# Fitting a nanobody to a bacterial iron-molybdenum cofactor biosynthesis protein

A glycine in a β-strand was the most distinctive residue of this site: having no side chain, it left the backbone open for a binder to lie against. Nearby were leucines, a polar loop and a helix. The target was a bacterial dinitrogenase iron-molybdenum cofactor biosynthesis protein, possibly a single domain of it, and the binder was a 115-residue nanobody.

Target sequence: MKVCITARGEGLTAEVDPTFGRAAYFVFVDTETGTLESVANVPGAHGAGVQAAQTVAEKGATVVITGSVGPNAYQGLAAAGVEMYTGATGTVKEALDAFSTGRLTRSGGATGARHGGGGGRGIQ

Starting nanobody: QVQLVESGGGLVQAGGSLRLSCAASGFTGDPYLMAWYRQAPGKEREWVAAIIVSGGSTKYADSVKGRFTISRDNAKNTVYLQMNSLKPEDTAVYYCYVLYDSPYWGQGTQVTVSA

The predicted pose of the binder on its target:
Amino acid sequence: MKVCITARGEGLTAEVDPTFGRAAYFVFVDTETGTLESVANVPGAHGAGVQAAQTVAEKGATVVITGSVGPNAYQGLAAAGVEMYTGATGTVKEALDAFSTGRLTRSGGATGARHGGGGGRGIQ
Amino acid sequence: QVQLVESGGGLVQAGGSLRLSCAASGFTGDPYLMAWYRQAPGKEREWVAAIIVSGGSTKYADSVKGRFTISRDNAKNTVYLQMNSLKPEDTAVYYCYVLYDSPYWGQGTQVTVSA
């Protein structure tokens, strides 16, 4: 699968850029072949979050790893069927390692309110 | 300085087996992914198999699935390709590949499978 990591520079030693839509670079890694491509984030006709989501989807990524994803970026990525993992820190390689070992949280869960059931308090 | 040294290539009859090795050195930590590629004469280089170092997940090209096994020595940054049931179409130069900070390639080792 192709994974996109938002970064402050190119390659696996770059630091994660924590804000998806305004990240300096998108680093693409194919987790099967190990191919690597780094792409500068370039402003387009859409807002930053929507344009970033389009760029990632057009490159064929099915997963995004980043610090945070804003509402417009979330909607764009979700519409393209791209899974989102948030809370990434450190280098691109450290984020990839965390993803590979299940240490990142998939975005799309609201804190305590995504659906009823479990927990100590009912939410309707 | 990163170095990748392949060994274990050679001539083998169809149906035979070979084990390739790639010793990787010059890293200050673990790479992300180690892999094997191959290039037959007159063809583009193609991916064969990969292992993700963290967690040890393995993947294979359809053409080698069930016949080839990639593995890694956890302590030594050495990756292996066990090639069984070899066919003449497996004849190629086999390249070690490591994704660490960036891509690194070995010089290749020749595998020749005779009919």

Nothing was measured in a lab; all structures and binding effects were computed. Numbering runs sequentially along each chain, without an antibody scheme. Each mutant was compared with its parent, the best design up to that point.

## 1. P103Y

This CDR3 mutant was predicted to bind much more weakly. The parent's Pro103 rested against target Leu36, whereas the tyrosine version could not be placed reliably on the target. Proline is compact and restricts the backbone, so both fit and loop shape may have suffered.

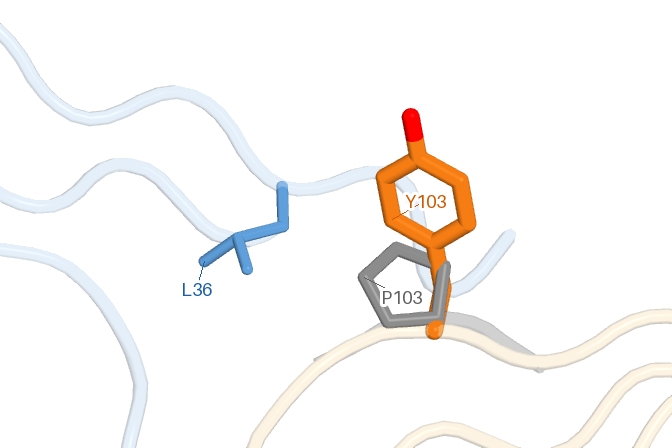
P103Y beside target Leu36, with the old side chain in gray, the new one in orange and the target in blue. Throughout, dashed lines are the polar contacts of just the one model drawn; the text counts only contacts that most of the models share.

## 2. L33N

With L33N in CDR1, the modelled interface deteriorated sharply. Leu33 had lain against target Thr33 and Gly34, and no convincing complex emerged without it. Asparagine's polar amide was probably a poor substitute for a nonpolar cover over that backbone.

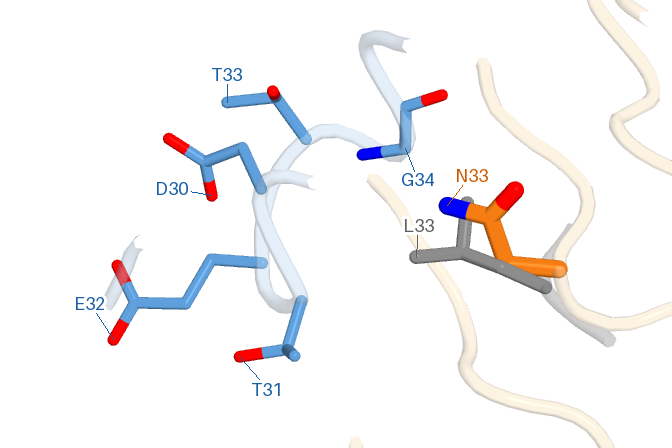
L33N beside the target stretch from Asp30 to Gly34.

## 3. Y32L

Predicted binding became far weaker with Y32L, also in CDR1. Tyr32 had bridged Val29 in a target strand and Leu96 in the helix. Leucine left the binding mode uncertain, suggesting that hydrophobicity alone was insufficient here.

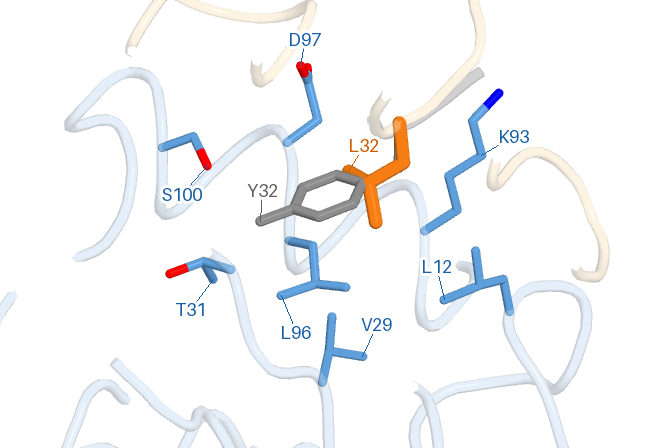
Y32L among target Val29, Lys93, Leu96 and Ser100.

## 4. Y32V

Y32V was also predicted to bind far more weakly, and it gave no dependable placement. Valine is short and β-branched, so it plausibly could not span target Val29 and Leu96 as tyrosine had.

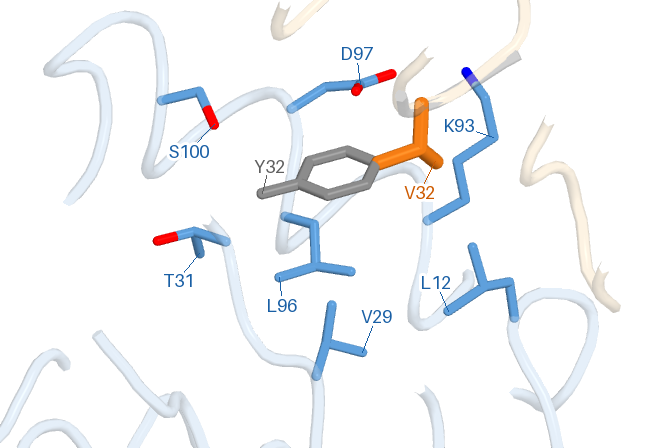
Y32V with target Leu12, Val29 and Leu96.

## 5. Y100F

The modelled interface deteriorated badly with Y100F in CDR3. Tyr100 had only grazed target Leu12 and Lys93, yet removing its hydroxyl left the complex unresolved. Such marginal contacts did not explain the loss.

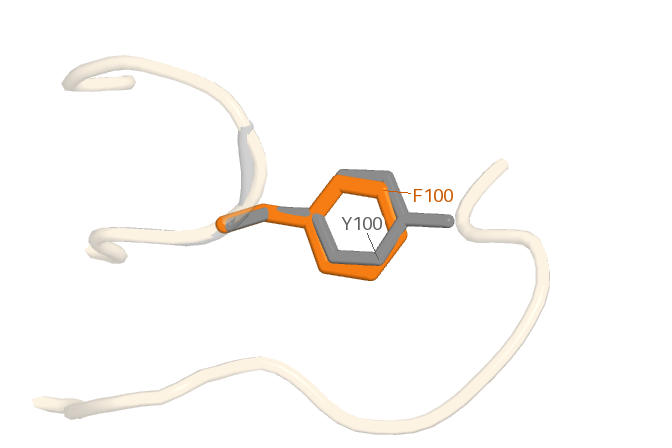
Y100F, with no target residue near enough to be drawn.

## 6. Y32R

Arginine at binder position 32 made predicted binding much weaker, with no clear docking arrangement. It has ample reach, but its charged tip probably suited the nonpolar target Val29 and Leu96 poorly.

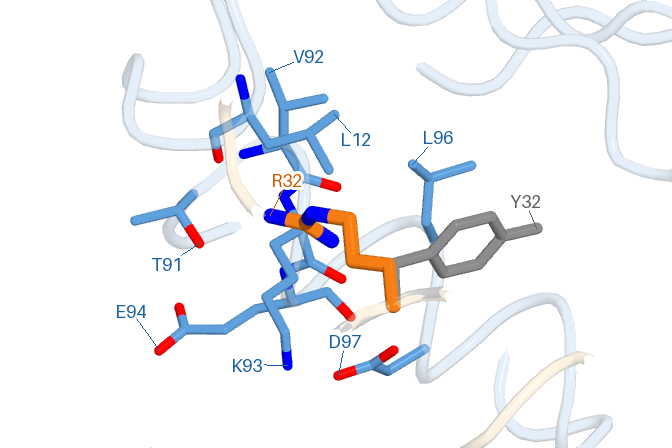
Y32R near target Lys93, Glu94, Leu96 and Asp97.

## 7. L99G

L99G caused a large deterioration of the modelled interface. From CDR3, Leu99 had covered target Leu12, Gly34 and Leu36. Glycine removes that hydrophobic bulk and loosens the backbone, either of which could explain why no trustworthy complex was found.

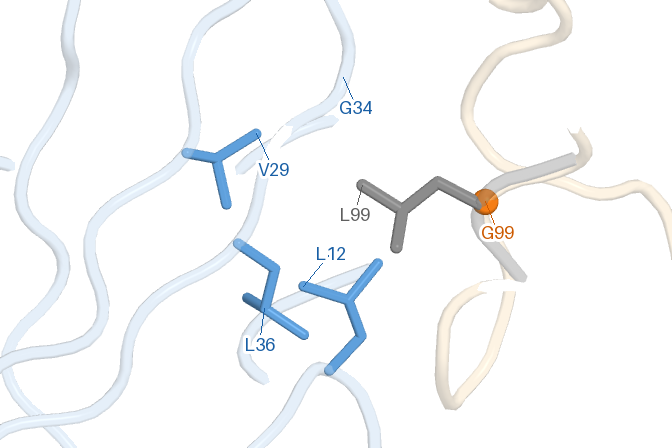
L99G with target Leu12, Val29, Gly34 and Leu36.

## 8. L99I

Predicted binding was about unchanged with L99I, and the parent was retained. The nanobody docked differently, however: Ile99 met target Val50 instead of Leu12, Gly34 and Leu36. The tie therefore did not show that isoleucine could replace leucine at the original site.

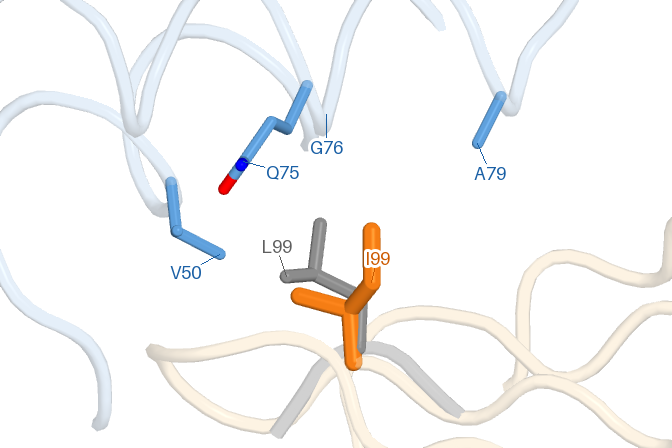
L99I with target Val50, Gln75, Gly76 and Ala79.

## 9. D30E

The CDR1 mutant D30E was predicted to bind much more weakly. Asp30 had made a backbone hydrogen bond to target Lys93, while the mutant had no well-defined position on the target. Glutamate preserves both backbone and charge, so that contact offered no explanation.

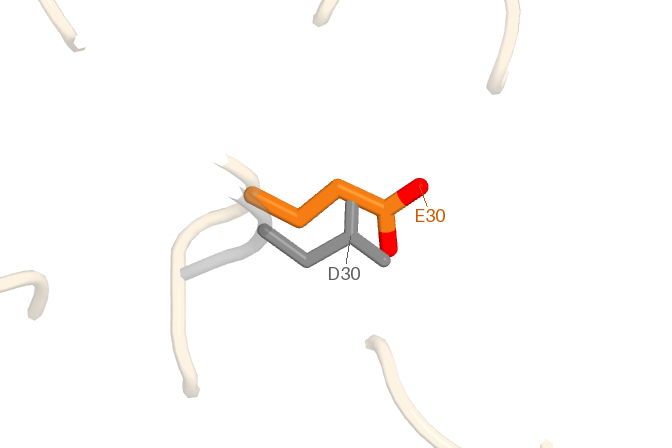
D30E, with no target residue within drawing distance.

## 10. Y97G

The modelled interface improved with Y97G, and this CDR3 mutant became the parent. Tyr97 had leaned on target Gly34 and hydrogen-bonded to its backbone; Gly97 made no consistent contact.

The gains appeared elsewhere. Binder Tyr32 formed a hydrogen bond to target Ser100, binder Leu33 reached target Thr31, and Ala50 in CDR2 met target Glu32. Removing the bulky ring may have let the nanobody settle more snugly, outweighing the contacts it gave up.

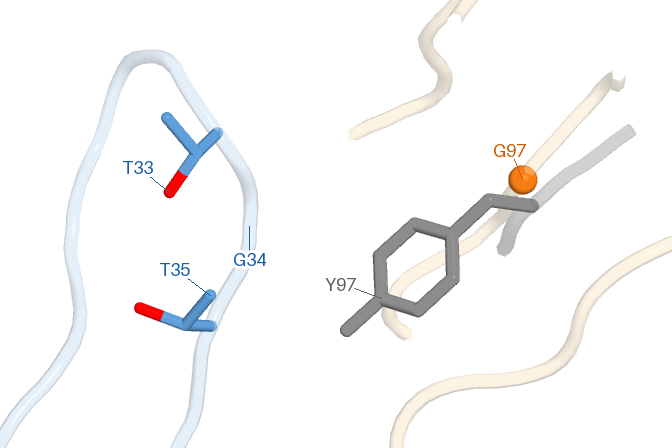
Y97G opposite target Thr33, Gly34 and Thr35.

## 11. D101I

Added to Y97G, D101I was predicted to bind far more weakly and yielded no reliable complex. In this parent, Asp101 of CDR3 only brushed target Gly11, Leu12, Thr13 and Leu36, although in the starting design its backbone had hydrogen-bonded to that of Leu12. A branched, nonpolar side chain may have distorted this part of CDR3, but the contacts left the cause open.

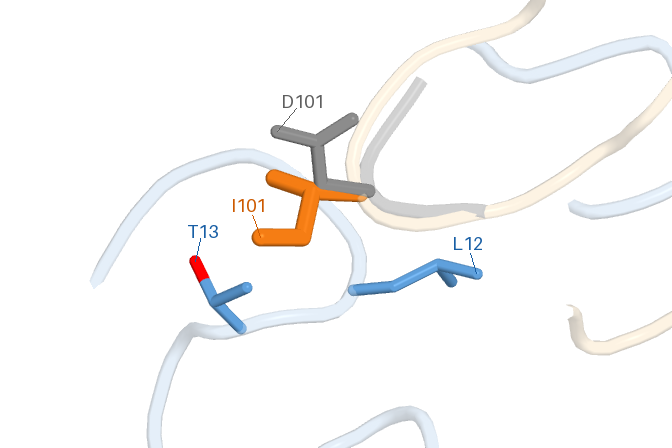
D101I next to target Leu12 and Thr13.

## 12. G55N

G55N in CDR2 was predicted to bind more tightly, making Y97G+G55N the parent. Gly55 had scarcely reached target Thr101, whereas Asn55 lay against target Ser100 and hydrogen-bonded to its backbone. Amides make good partners for exposed backbone groups near a helix end, which probably helped here. The gain came even though binder Tyr32 lost its hydrogen bond to Ser100.

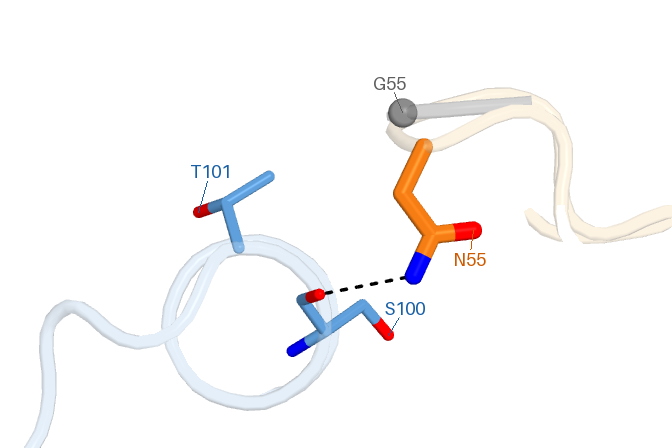
G55N beside target Ser100 and Thr101.

## 13. Y32F

With Y32F, the modelled interface deteriorated severely, and no credible arrangement remained. Phenylalanine kept the ring that had contacted target Val29 and Leu96, so the hydroxyl apparently mattered too. The contacts did not reveal why, since this parent already lacked the hydrogen bond from Tyr32 to target Ser100.

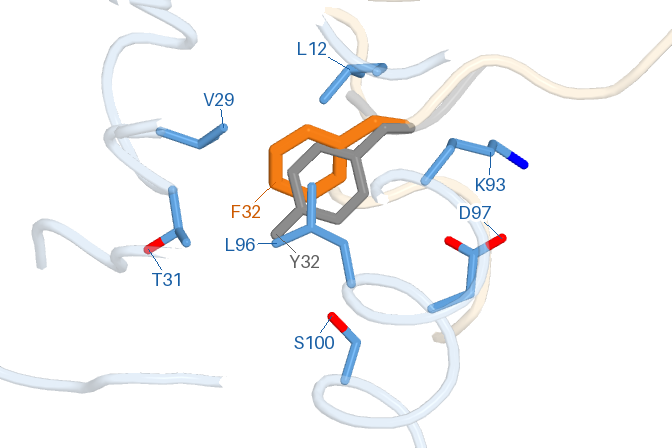
Y32F among target Val29, Leu96, Asp97 and Ser100.

## 14. P103I

Much weaker binding was predicted for P103I. Isoleucine is chemically a reasonable neighbour for target Leu36, which Pro103 had touched, yet the mutant could not be docked with certainty. Together with P103Y, this suggested that proline's shape or backbone constraint counted for more than hydrophobic bulk.

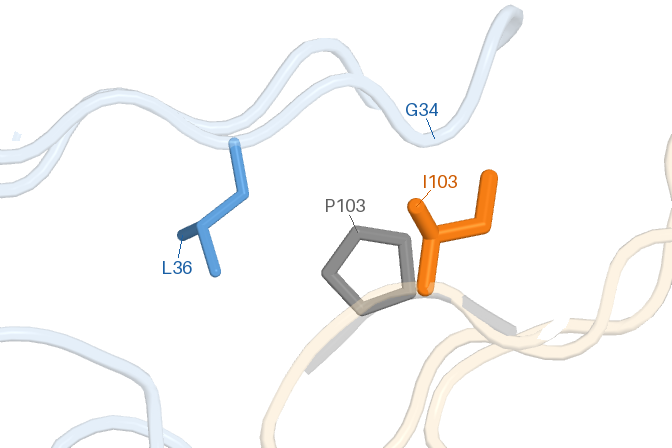
P103I with target Gly34 and Leu36.

## 15. Y32L

Repeated on Y97G+G55N, Y32L was again predicted to bind far more weakly. This time the nanobody relocated. Leu32 contacted target His46, Val50 and Gln54, with a backbone hydrogen bond to Gln54, in place of tyrosine's packing against Val29 and Leu96. Those new contacts belonged to a different, less favorable binding mode.

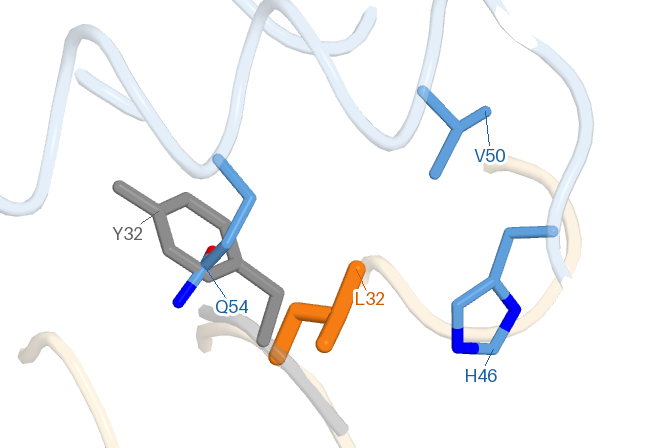
Y32L with target His46, Val50 and Gln54.

## 16. S54V

S54V improved the modelled interface, and Y97G+G55N+S54V became the parent. Ser54 in CDR2 had touched target Asp97; valine kept that contact and also reached Thr101, a helical turn further on. Its methyl groups likely fitted against the carbon portions of these polar side chains.

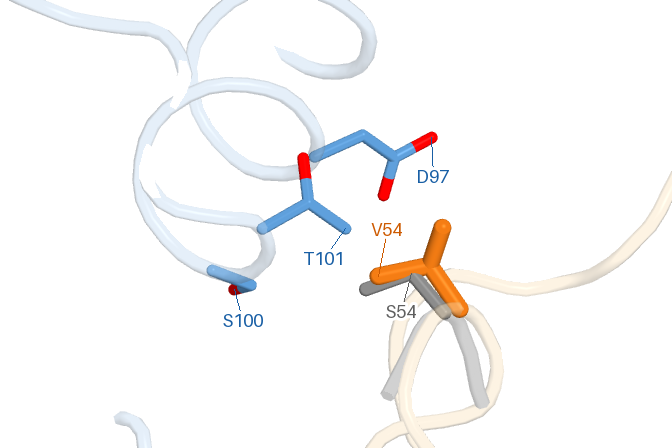
S54V against target Asp97, Ser100 and Thr101.

## 17. V54L

The V54L mutant was predicted to bind more weakly, so valine stayed. Leu54 still contacted target Asp97 and Thr101, while binder Tyr32 gained packing against target Thr31, and binder Asn55 against target Ser100. However, the backbone hydrogen bond between binder Asp101 and target Leu12, present in this parent, disappeared. The longer side chain may have tilted the nanobody at the expense of CDR3.

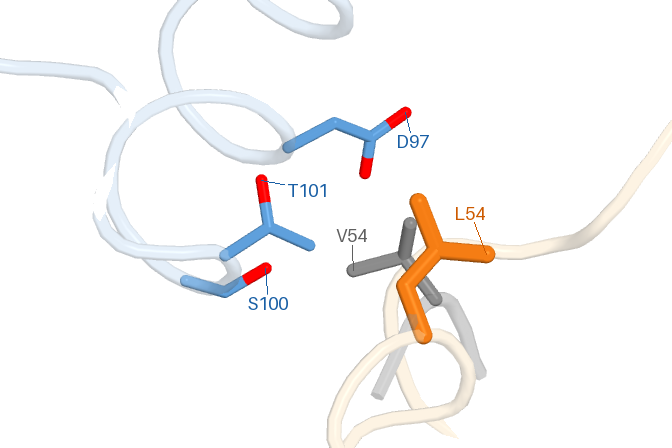
V54L alongside target Asp97, Ser100 and Thr101.

## 18. P31E

The modelled interface deteriorated greatly with P31E in CDR1. Pro31 had made only glancing contact with target Lys93. Glutamate might have paired with that lysine, but no secure placement emerged, perhaps because proline had been holding the neighbouring Asp30 and Tyr32 in position.

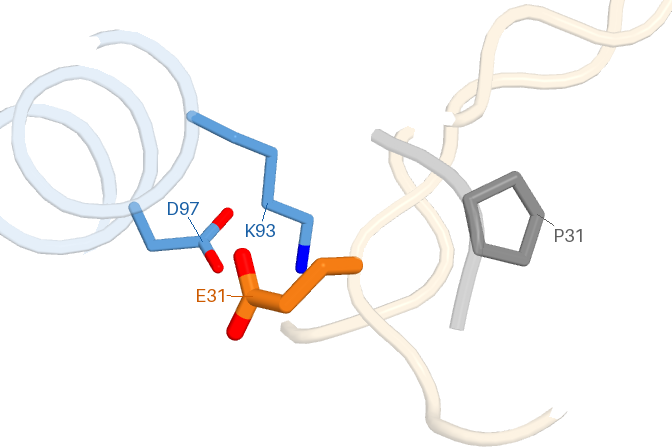
P31E near target Lys93 and Asp97.

## The final design and what this target wants

The best design was Y97G+G55N+S54V. It was predicted to bind far more tightly than the starting nanobody, and its interface was modelled with confidence.

Final sequence: QVQLVESGGGLVQAGGSLRLSCAASGFTGDPYLMAWYRQAPGKEREWVAAIIVVNGSTKYADSVKGRFTISRDNAKNTVYLQMNSLKPEDTAVYYCGVLYDSPYWGQGTQVTVSA

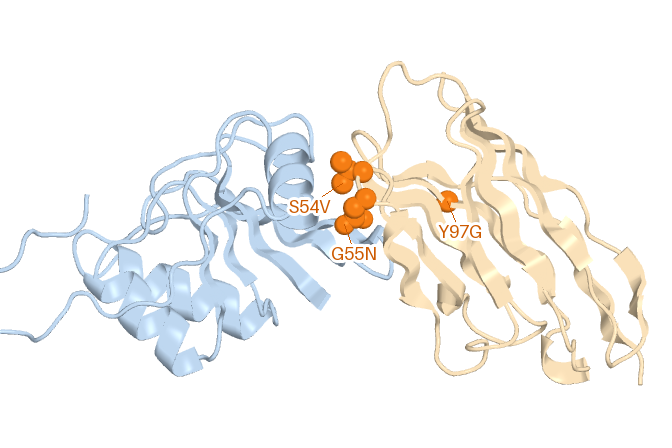
The whole final complex, with the target in pale blue, the binder in pale orange and the side chains that differ from the start as orange spheres.

The predictions favored nonpolar cover around target Gly34, supplied by binder Leu33 and Leu99, with Pro103 against target Leu36. Binder position 32 needed tyrosine, which finally lay against target Lys93 and Leu96; leucine, valine, arginine and phenylalanine all fared much worse. Along the target helix, the preferred binder residues were a compact valine at 54 and a hydrogen-bonding asparagine at 55. At binder position 97, glycine did better than bulky tyrosine.

Backbone hydrogen bonds also ran through the modelled interface: binder Asp30 paired with target Lys93, and binder Asp101 with target Leu12. Framework Tyr37 and Trp47 bonded to the backbone of target Thr33 and Glu32, respectively, though neither framework residue was varied.

The predictions argued against replacing binder Pro31 or Pro103, making Leu33 polar, stripping the Leu99 side chain, putting isoleucine at 101, or lengthening Val54. Even mutations as conservative as D30E and Y100F were strongly disfavored.